The target was a ribbon-helix-helix protein CopG domain-containing protein from Rhodobacterales, possibly just one domain of it.

Target sequence: MSRRDARKAVVLGLPEALRKELVRQSEAHVPLAYLVRQTLRRAMDAGLDWAETVSQGDRRPILVQLSCEERARLEMWVTAKQVTEEEAILSLIDGYLKQEARKPPKPDAPTRRGRR

Starting antibody Fv, numbered sequentially along each chain: VH: DVQLQESGPSLVKPSQTLSLTCSVTGDFLNRLIISWIRKFPGNRLEYMGYVFSRNQSIYNPSLKSRISITRDTSKNQYYLDLNSVTTEDTATYYCANGQLVYWGQGTLVTVSA VL: DIVLTQSPATLSVTPGNSVSLSCRASQSVEASLHWYQQKSHESPRLLIKAVSTLDSGIPSRFSGSGSGTDFTLSINSVETEDFGMYFCQQHRNGQMTFGGGTKLEIK

The two are predicted to dock like this:
Amino acid sequence: MSRRDARKAVVLGLPEALRKELVRQSEAHVPLAYLVRQTLRRAMDAGLDWAETVSQGDRRPILVQLSCEERARLEMWVTAKQVTEEEAILSLIDGYLKQEARKPPKPDAPTRRGRR
Amino acid sequence: DVQLQESGPSLVKPSQTLSLTCSVTGDFLNRLIISWIRKFPGNRLEYMGYVFSRNQSIYNPSLKSRISITRDTSKNQYYLDLNSVTTEDTATYYCANGQLVYWGQGTLVTVSA
Amino acid sequence: DIVLTQSPATLSVTPGNSVSLSCRASQSVEASLHWYQQKSHESPRLLIKAVSTLDSGIPSRFSGSGSGTDFTLSINSVETEDFGMYFCQQHRNGQMTFGGGTKLEIK
Repeated sequence: MSRRDARKAVVLGLPEALRKELVRQSEAHVPLAYLVRQTLRRAMDAGLDWAETVSQGDRRPILVQLSCEERARLEMWVTAKQVTEEEAILSLIDGYLKQEARKPPKPDAPTRRGRR
Repeated sequence: DVQLQESGPSLVKPSQTLSLTCSVTGDFLNRLIISWIRKFPGNRLEYMGYVFSRNQSIYNPSLKSRISITRDTSKNQYYLDLNSVTTEDTATYYCANGQLVYWGQGTLVTVSA
Repeated sequence: DIVLTQSPATLSVTPGNSVSLSCRASQSVEASLHWYQQKSHESPRLLIKAVSTLDSGIPSRFSGSGSGTDFTLSINSVETEDFGMYFCQQHRNGQMTFGGGTKLEIK
């Protein structure tokens, strides 16, 4: 029997600013839930501390189905901070994206300000 | 990427406090959960604990009565204090990030009279 | 506390042969079981996350399997750089523990 995560998808109230930043930093045309999971894995691999609490967005939520690996790893933040999976995901991806936004552009890619 | 480096004394006498520093450079400064792990001479690894946010630390229950893990965000440094050491605390001490992906090179601490 | 028991303690193998290393948990850790390699004079290196997911850059000759309480690290066609210590590690309920390790050595 293959292993499956039978737990419910996370209902994620993604703030508009965070949605825009996820899409802006994306290399490819991929679903938003995939971008969330990718960013979450990177934040967890880095071992980021809990950032500031991120207010939930008030528009359409998205459904994020975590893998067993992702959910197991996320437990560290959920239990340590006594928060929901949604709250932990929002804080982690917000923290990661803010750090990435501060990095200088790669040398072979023009900055957005310099290109139209 | 994240780089971690342990520093501190290599020799500590029994009953004293062992104090080590983990210095962090690279990405995500001031934003990391930092863990301490030690390896005993018999190659056994022991997870000691971690610190996240200035107000919270999680410790191995076997060490809880004598361990303190803290941080100084202005210096990007994290600290391990282990009180009342004995020769059984002789080990190589590592710091790592909270998911144990990035590790320091380790520092050997010998506890002997 | 969750105890991880690794066996065998030492495994001697001729390069080119395949091996399996066992890790057994005293209670279920679900998918929160990870594998590390430590060579002499080096820091531990993450091999496998959450039972079976290879970390970036880890050769495909490494694989992980198992569930709940019984887990296996397999190395297909051992190479000389694979000799060293192997540890399983779990993190459930805010506690992290390591297994006692398996030393993989040249036969």

All structures and binding effects described here were computed, not measured in a laboratory.

In the first round, heavy R31N and L32I with light N93G yielded a binder predicted to be tighter than the starting design. In CDR-H1, Asn31 kept the arginine's main-chain hydrogen bond to target Asp49, while Ile32 settled against target Gly47 and Leu48, which the leucine had only grazed. Light Gly93 stayed peripheral, and light Ser32 gained a hydrogen bond to target Glu75. Closer packing on the target loop may have helped, though no replacement was tested alone. All three were carried forward as the incumbent.

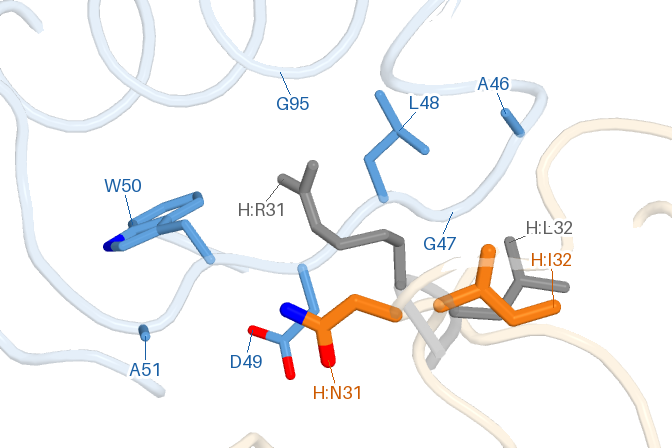
Heavy R31N and L32I beside target Gly47, Leu48 and Asp49, with old side chains gray, new ones orange and target residues blue. Throughout, dashed lines are the polar contacts of just the one model drawn; only those that persist from model to model count as bonds in the text.

Following heavy F28Y, I33L and V101T, the target was predicted to be bound far worse than by the incumbent. Heavy Ile33 had reached target Leu48, Asp49, Met76 and Trp77; leucine kept the backbone bond to Gly47 but packed only on Met76. Heavy Tyr28 and Thr101 also lost their predecessors' packing, so these modest chemical changes seemed to loosen three sites at once.

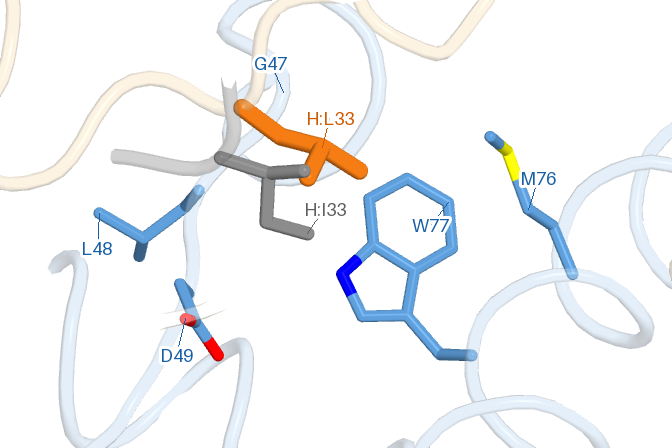
Heavy I33L with target Gly47, Leu48, Asp49, Met76 and Trp77.

With light A31V and G93H, predicted affinity roughly matched the incumbent's. Both new side chains merely brushed the target, Val31 at Cys68 and Ala72, His93 at Glu75 and Thr79. These edge positions apparently tolerated some bulk without profiting from it, and the incumbent stayed.

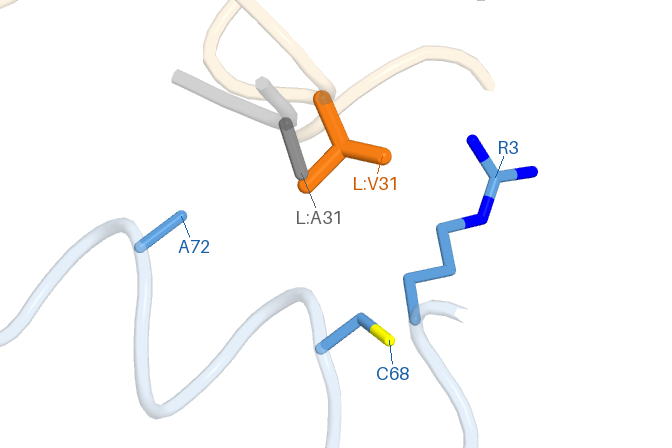
Light A31V near target Cys68 and Ala72.

Heavy F52G with light G93E was predicted to be far weaker than the incumbent. The ring of Phe52 in CDR-H2 had lain against target Asp49, Ala80 and Lys81, a surface glycine could not cover. Light Glu93 found no stable partner, and the salt bridge from heavy Arg71 to target Asp49 disappeared. Losing the ring was a plausible cause.

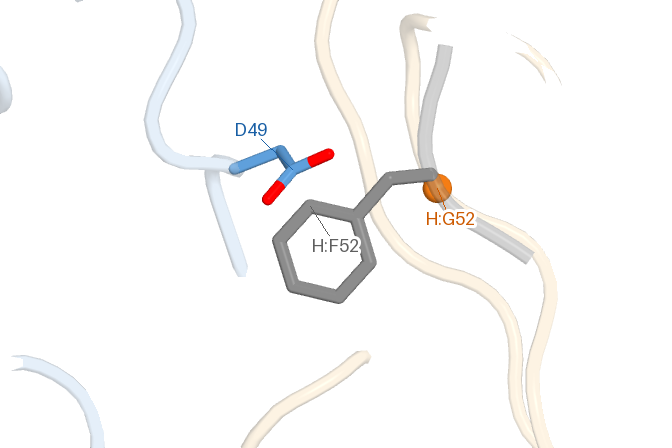
Heavy F52G near target Asp49, with the old binder superimposed on the new pose.

Heavy G98S and light A50S produced a much looser binder in the prediction. Ser98 in CDR-H3 now pressed on target Met76, while neighboring heavy Gln99 lost its hold on that methionine. Light Ser50 lay against target Glu69 just as alanine had. Even a small side chain at heavy 98 may have crowded the site.

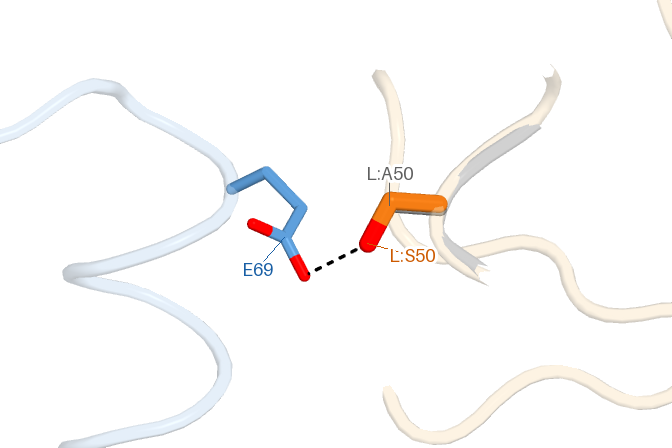
Light A50S at target Glu69, with the old binder superimposed on the new pose.

After heavy Y102R with light R92M and G94D, the target was expected to be held far less well. Arg92 in CDR-L3 had formed a salt bridge with target Glu75, whereas methionine made no lasting contact. Light Asp94 stayed marginal, and heavy Arg102 lost the tyrosine's faint touch on target Asp45. Removing a positive charge and adding a negative one probably suited this acidic patch poorly.

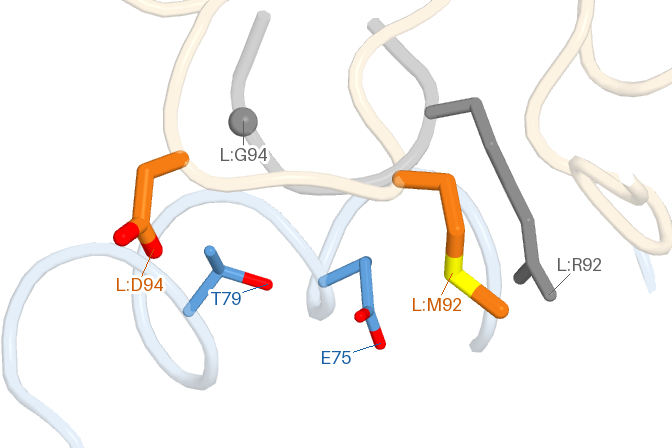
Light R92M and G94D near target Glu75 and Thr79.

For heavy V101Y with light A31Y and K49Y, computed affinity fell far below the incumbent's. Each tyrosine found a contact: heavy Tyr101 hydrogen-bonded to target Arg73, light Tyr49 packed on it, and light Tyr31 met Cys68. However, heavy Gln99 lost its own bond to Arg73, and heavy Asn97 its bond to the target Ala46 backbone. The rings appeared to displace better interactions.

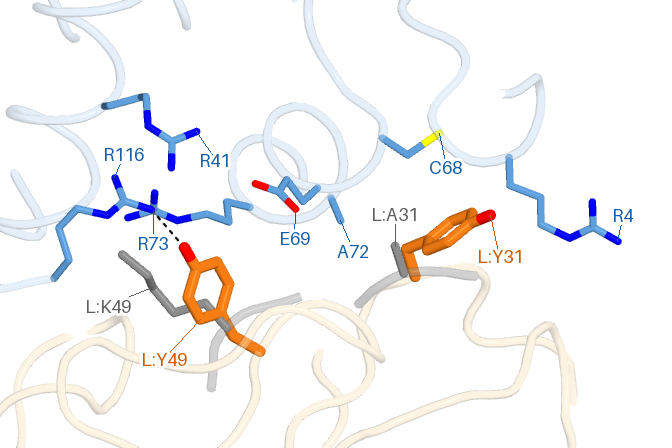
Light K49Y and A31Y near target Cys68, Glu69, Ala72 and Arg73.

Heavy S53G with Q99L came out stronger than the incumbent in the prediction. Heavy Gln99 had hydrogen-bonded to target Arg73 and touched Met76 and Trp77; leucine gave up the bond but packed against all three and Met44. Heavy Gly53 kept the backbone bond to target Asp49 while losing the serine's bond to Trp50. A hydrophobic side chain in a largely nonpolar pocket was the likeliest explanation, although the replacements were not separated. Both entered the incumbent.

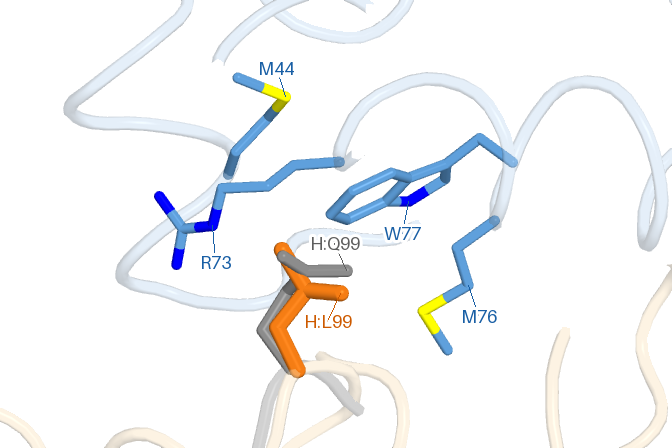
Heavy Q99L among target Met44, Arg73, Met76 and Trp77.

Heavy I33Y and G53R, applied to this new incumbent, gave a binder predicted to be far looser. Tyr33 still reached target Met76 and Trp77 but exchanged packing on Asp49 for Gly47, and Arg53 spread across target Asp49, Trp50 and Ala51. Contacts looked plentiful and did not explain the drop.

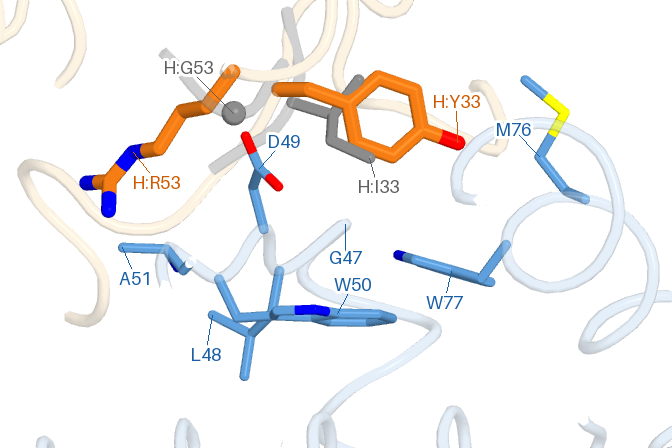
Heavy I33Y and G53R with target Gly47, Asp49, Trp50, Met76 and Trp77.

Following heavy G98K and Y102I with light S32T, modelled binding was far worse. Heavy Lys98 lay across target Met76 and Trp77, and heavy Ile33 lost both, suggesting that a charged side chain had intruded on a hydrophobic contact. Light Thr32 failed to keep the serine's hydrogen bond to target Glu75, while heavy Ile102 remained peripheral.

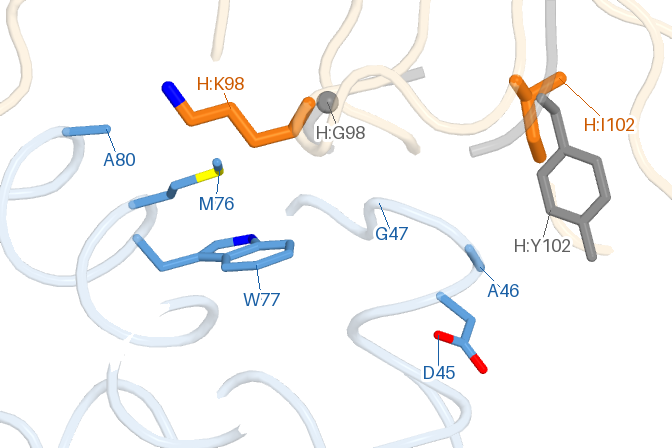
Heavy G98K and Y102I near target Asp45, Met76 and Trp77.

With heavy I32R and G98P, predicted affinity decreased relative to the incumbent. Arginine only skimmed target Gly47 and Leu48, where isoleucine had packed. Proline contacted target Gly47 and Met76, but adjacent heavy Asn97 lost its bond to the Ala46 backbone. Either replacement could have disturbed the fit against the target loop.

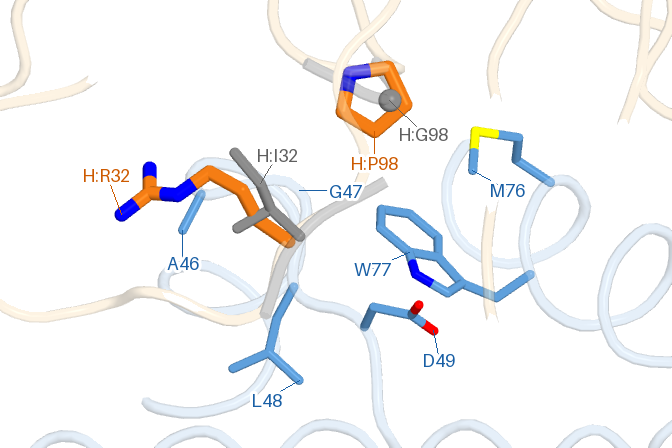
Heavy I32R and G98P with target Gly47, Leu48 and Met76.

Heavy F28S and G53L with light A31D were computed to be weaker than the incumbent. Heavy Ser28 gave up the ring's packing on target Gln99, and heavy Leu53 covered target Asp49, Trp50 and Ala51, much as arginine had. Light Asp31 gained a salt bridge to target Arg3, but light Ser32 lost its bond to Glu75. The new contacts apparently did not make up for the old.

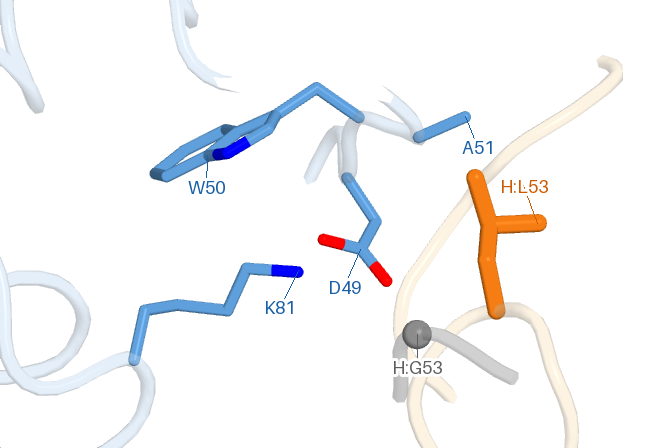
Heavy G53L beside target Asp49, Trp50 and Ala51.

Heavy Y102F and light K49R yielded a looser binder by prediction. The framework arginine kept the lysine's salt bridge to target Glu69 and added one to Asp45, though it no longer packed on Glu69 and still sat near the positive Arg73. Heavy Phe102, like the tyrosine, hardly met the target. These contacts gave no clear reason for the loss.

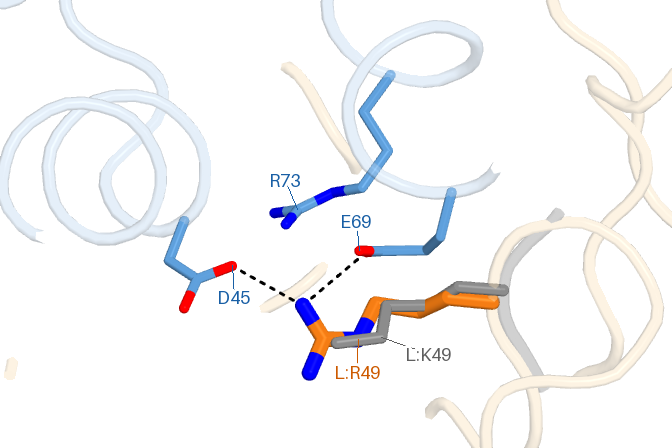
Light K49R among target Asp45, Glu69 and Arg73.

After light S32Y, H91E and G94Q, the target was predicted to be bound far more weakly. Light His91 had hydrogen-bonded to the target Ala72 backbone and rested on Met76; glutamate did neither. Light Tyr32 and Gln94 packed on target Ala72 and Thr79, respectively, but Glu75 lost its bonds to both light Ser32 and Arg92. Dismantling this polar network probably outweighed the added packing.

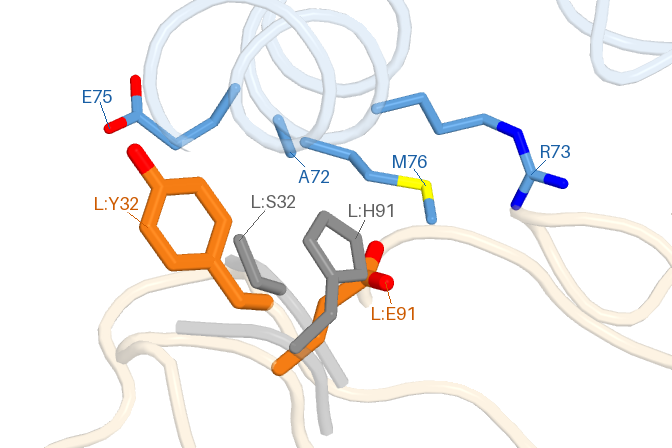
Light H91E and S32Y with target Ala72, Arg73, Glu75 and Met76.

For heavy L99E with light A31L and H34Y, expected affinity dropped sharply. Heavy Glu99 formed a salt bridge with target Arg73, but lost Met44 and brought its charge close to Asp45. Light Leu31 packed on target Cys68, and light Tyr34 stayed marginal. The result fitted a pocket that preferred a nonpolar occupant, even over an ion pair.

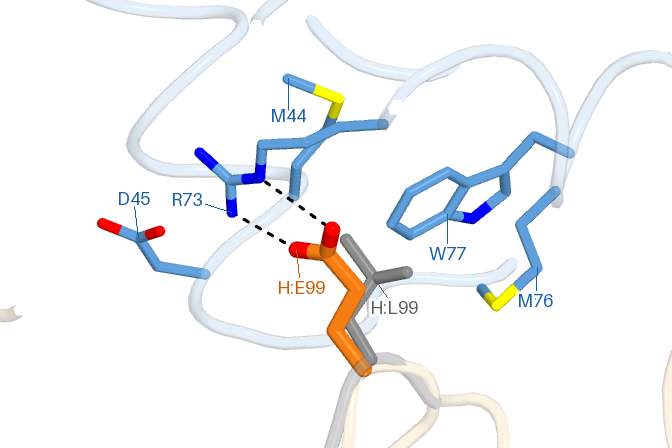
Heavy L99E among target Met44, Asp45, Arg73, Met76 and Trp77.

Heavy N30S with G98K was far weaker than the incumbent in the prediction. Heavy position 30 made little contact either way, while Lys98 again took target Met76 and Trp77 from heavy Ile33. Seeing this with different accompanying replacements strengthened the case against the lysine.

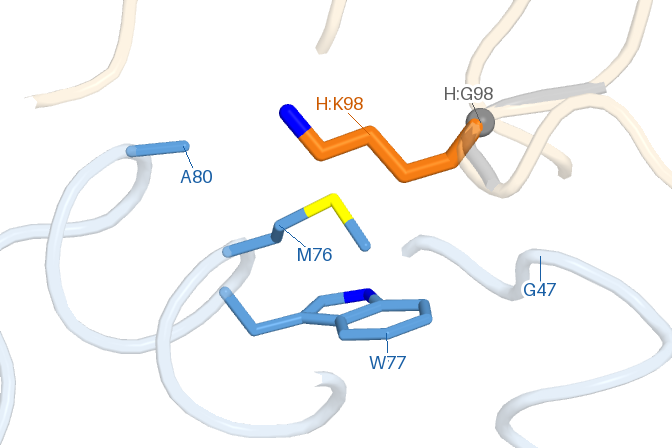
Heavy G98K near target Gly47, Met76 and Trp77.

Heavy F28W and N97Y gave a binder predicted to be much looser. Heavy Asn97 had hydrogen-bonded to the backbone of target Asp45 and Ala46, and tyrosine kept neither bond. Heavy Trp28 rested on target Lys103 instead of Gln99, and heavy Ile32 and Ile33 each lost some packing. The larger rings may have unsettled the grip on the target loop.

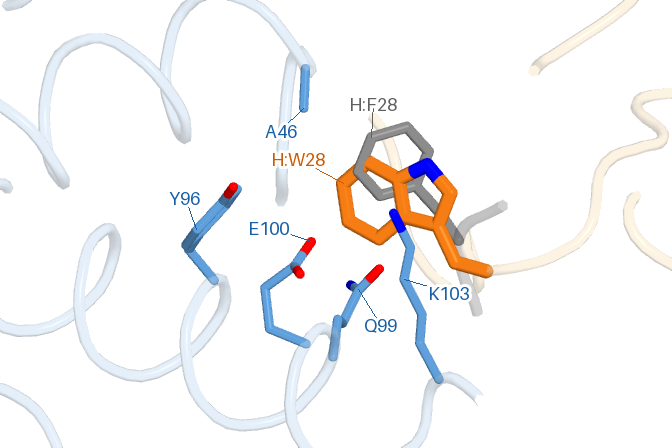
Heavy F28W near target Tyr96, Gln99 and Lys103.

The best design was therefore the incumbent from round eight, carrying heavy R31N, L32I, S53G and Q99L with light N93G. It was predicted to bind far better than the start, with a confidently modelled interface.

Final sequence: VH: DVQLQESGPSLVKPSQTLSLTCSVTGDFLNNIIISWIRKFPGNRLEYMGYVFGRNQSIYNPSLKSRISITRDTSKNQYYLDLNSVTTEDTATYYCANGLLVYWGQGTLVTVSA VL: DIVLTQSPATLSVTPGNSVSLSCRASQSVEASLHWYQQKSHESPRLLIKAVSTLDSGIPSRFSGSGSGTDFTLSINSVETEDFGMYFCQQHRGGQMTFGGGTKLEIK

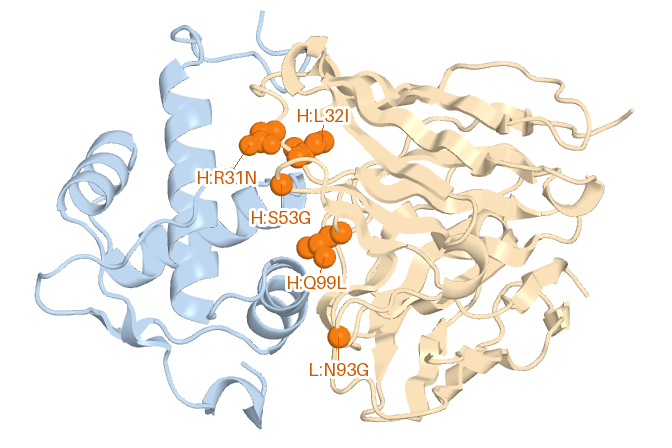
The final complex, with the target pale blue, the binder pale orange and side chains that differ from the start as orange spheres.

The predictions favored a binder that gripped the backbone of target Asp45 to Asp49 and covered the hydrophobic patch around Met76 and Trp77. Heavy Asn31, Ile33, Gly53 and Asn97 supplied the hydrogen bonds, with heavy Arg71 pairing with Asp49. Packing called for aliphatic side chains at heavy Ile32, Ile33 and Leu99, and rings at heavy Phe28, Tyr50 and Phe52. The acidic helix face suited light Lys49 at target Glu69 and light Ser32 and Arg92 at Glu75, with light His91 bonded to Ala72.

Since the replacements came in groups, these preferences remained inferences. The predictions argued against any side chain at heavy 98, bulk at heavy 53, charge in the pocket at heavy 99, and trading established hydrogen bonds for larger rings or peripheral contacts.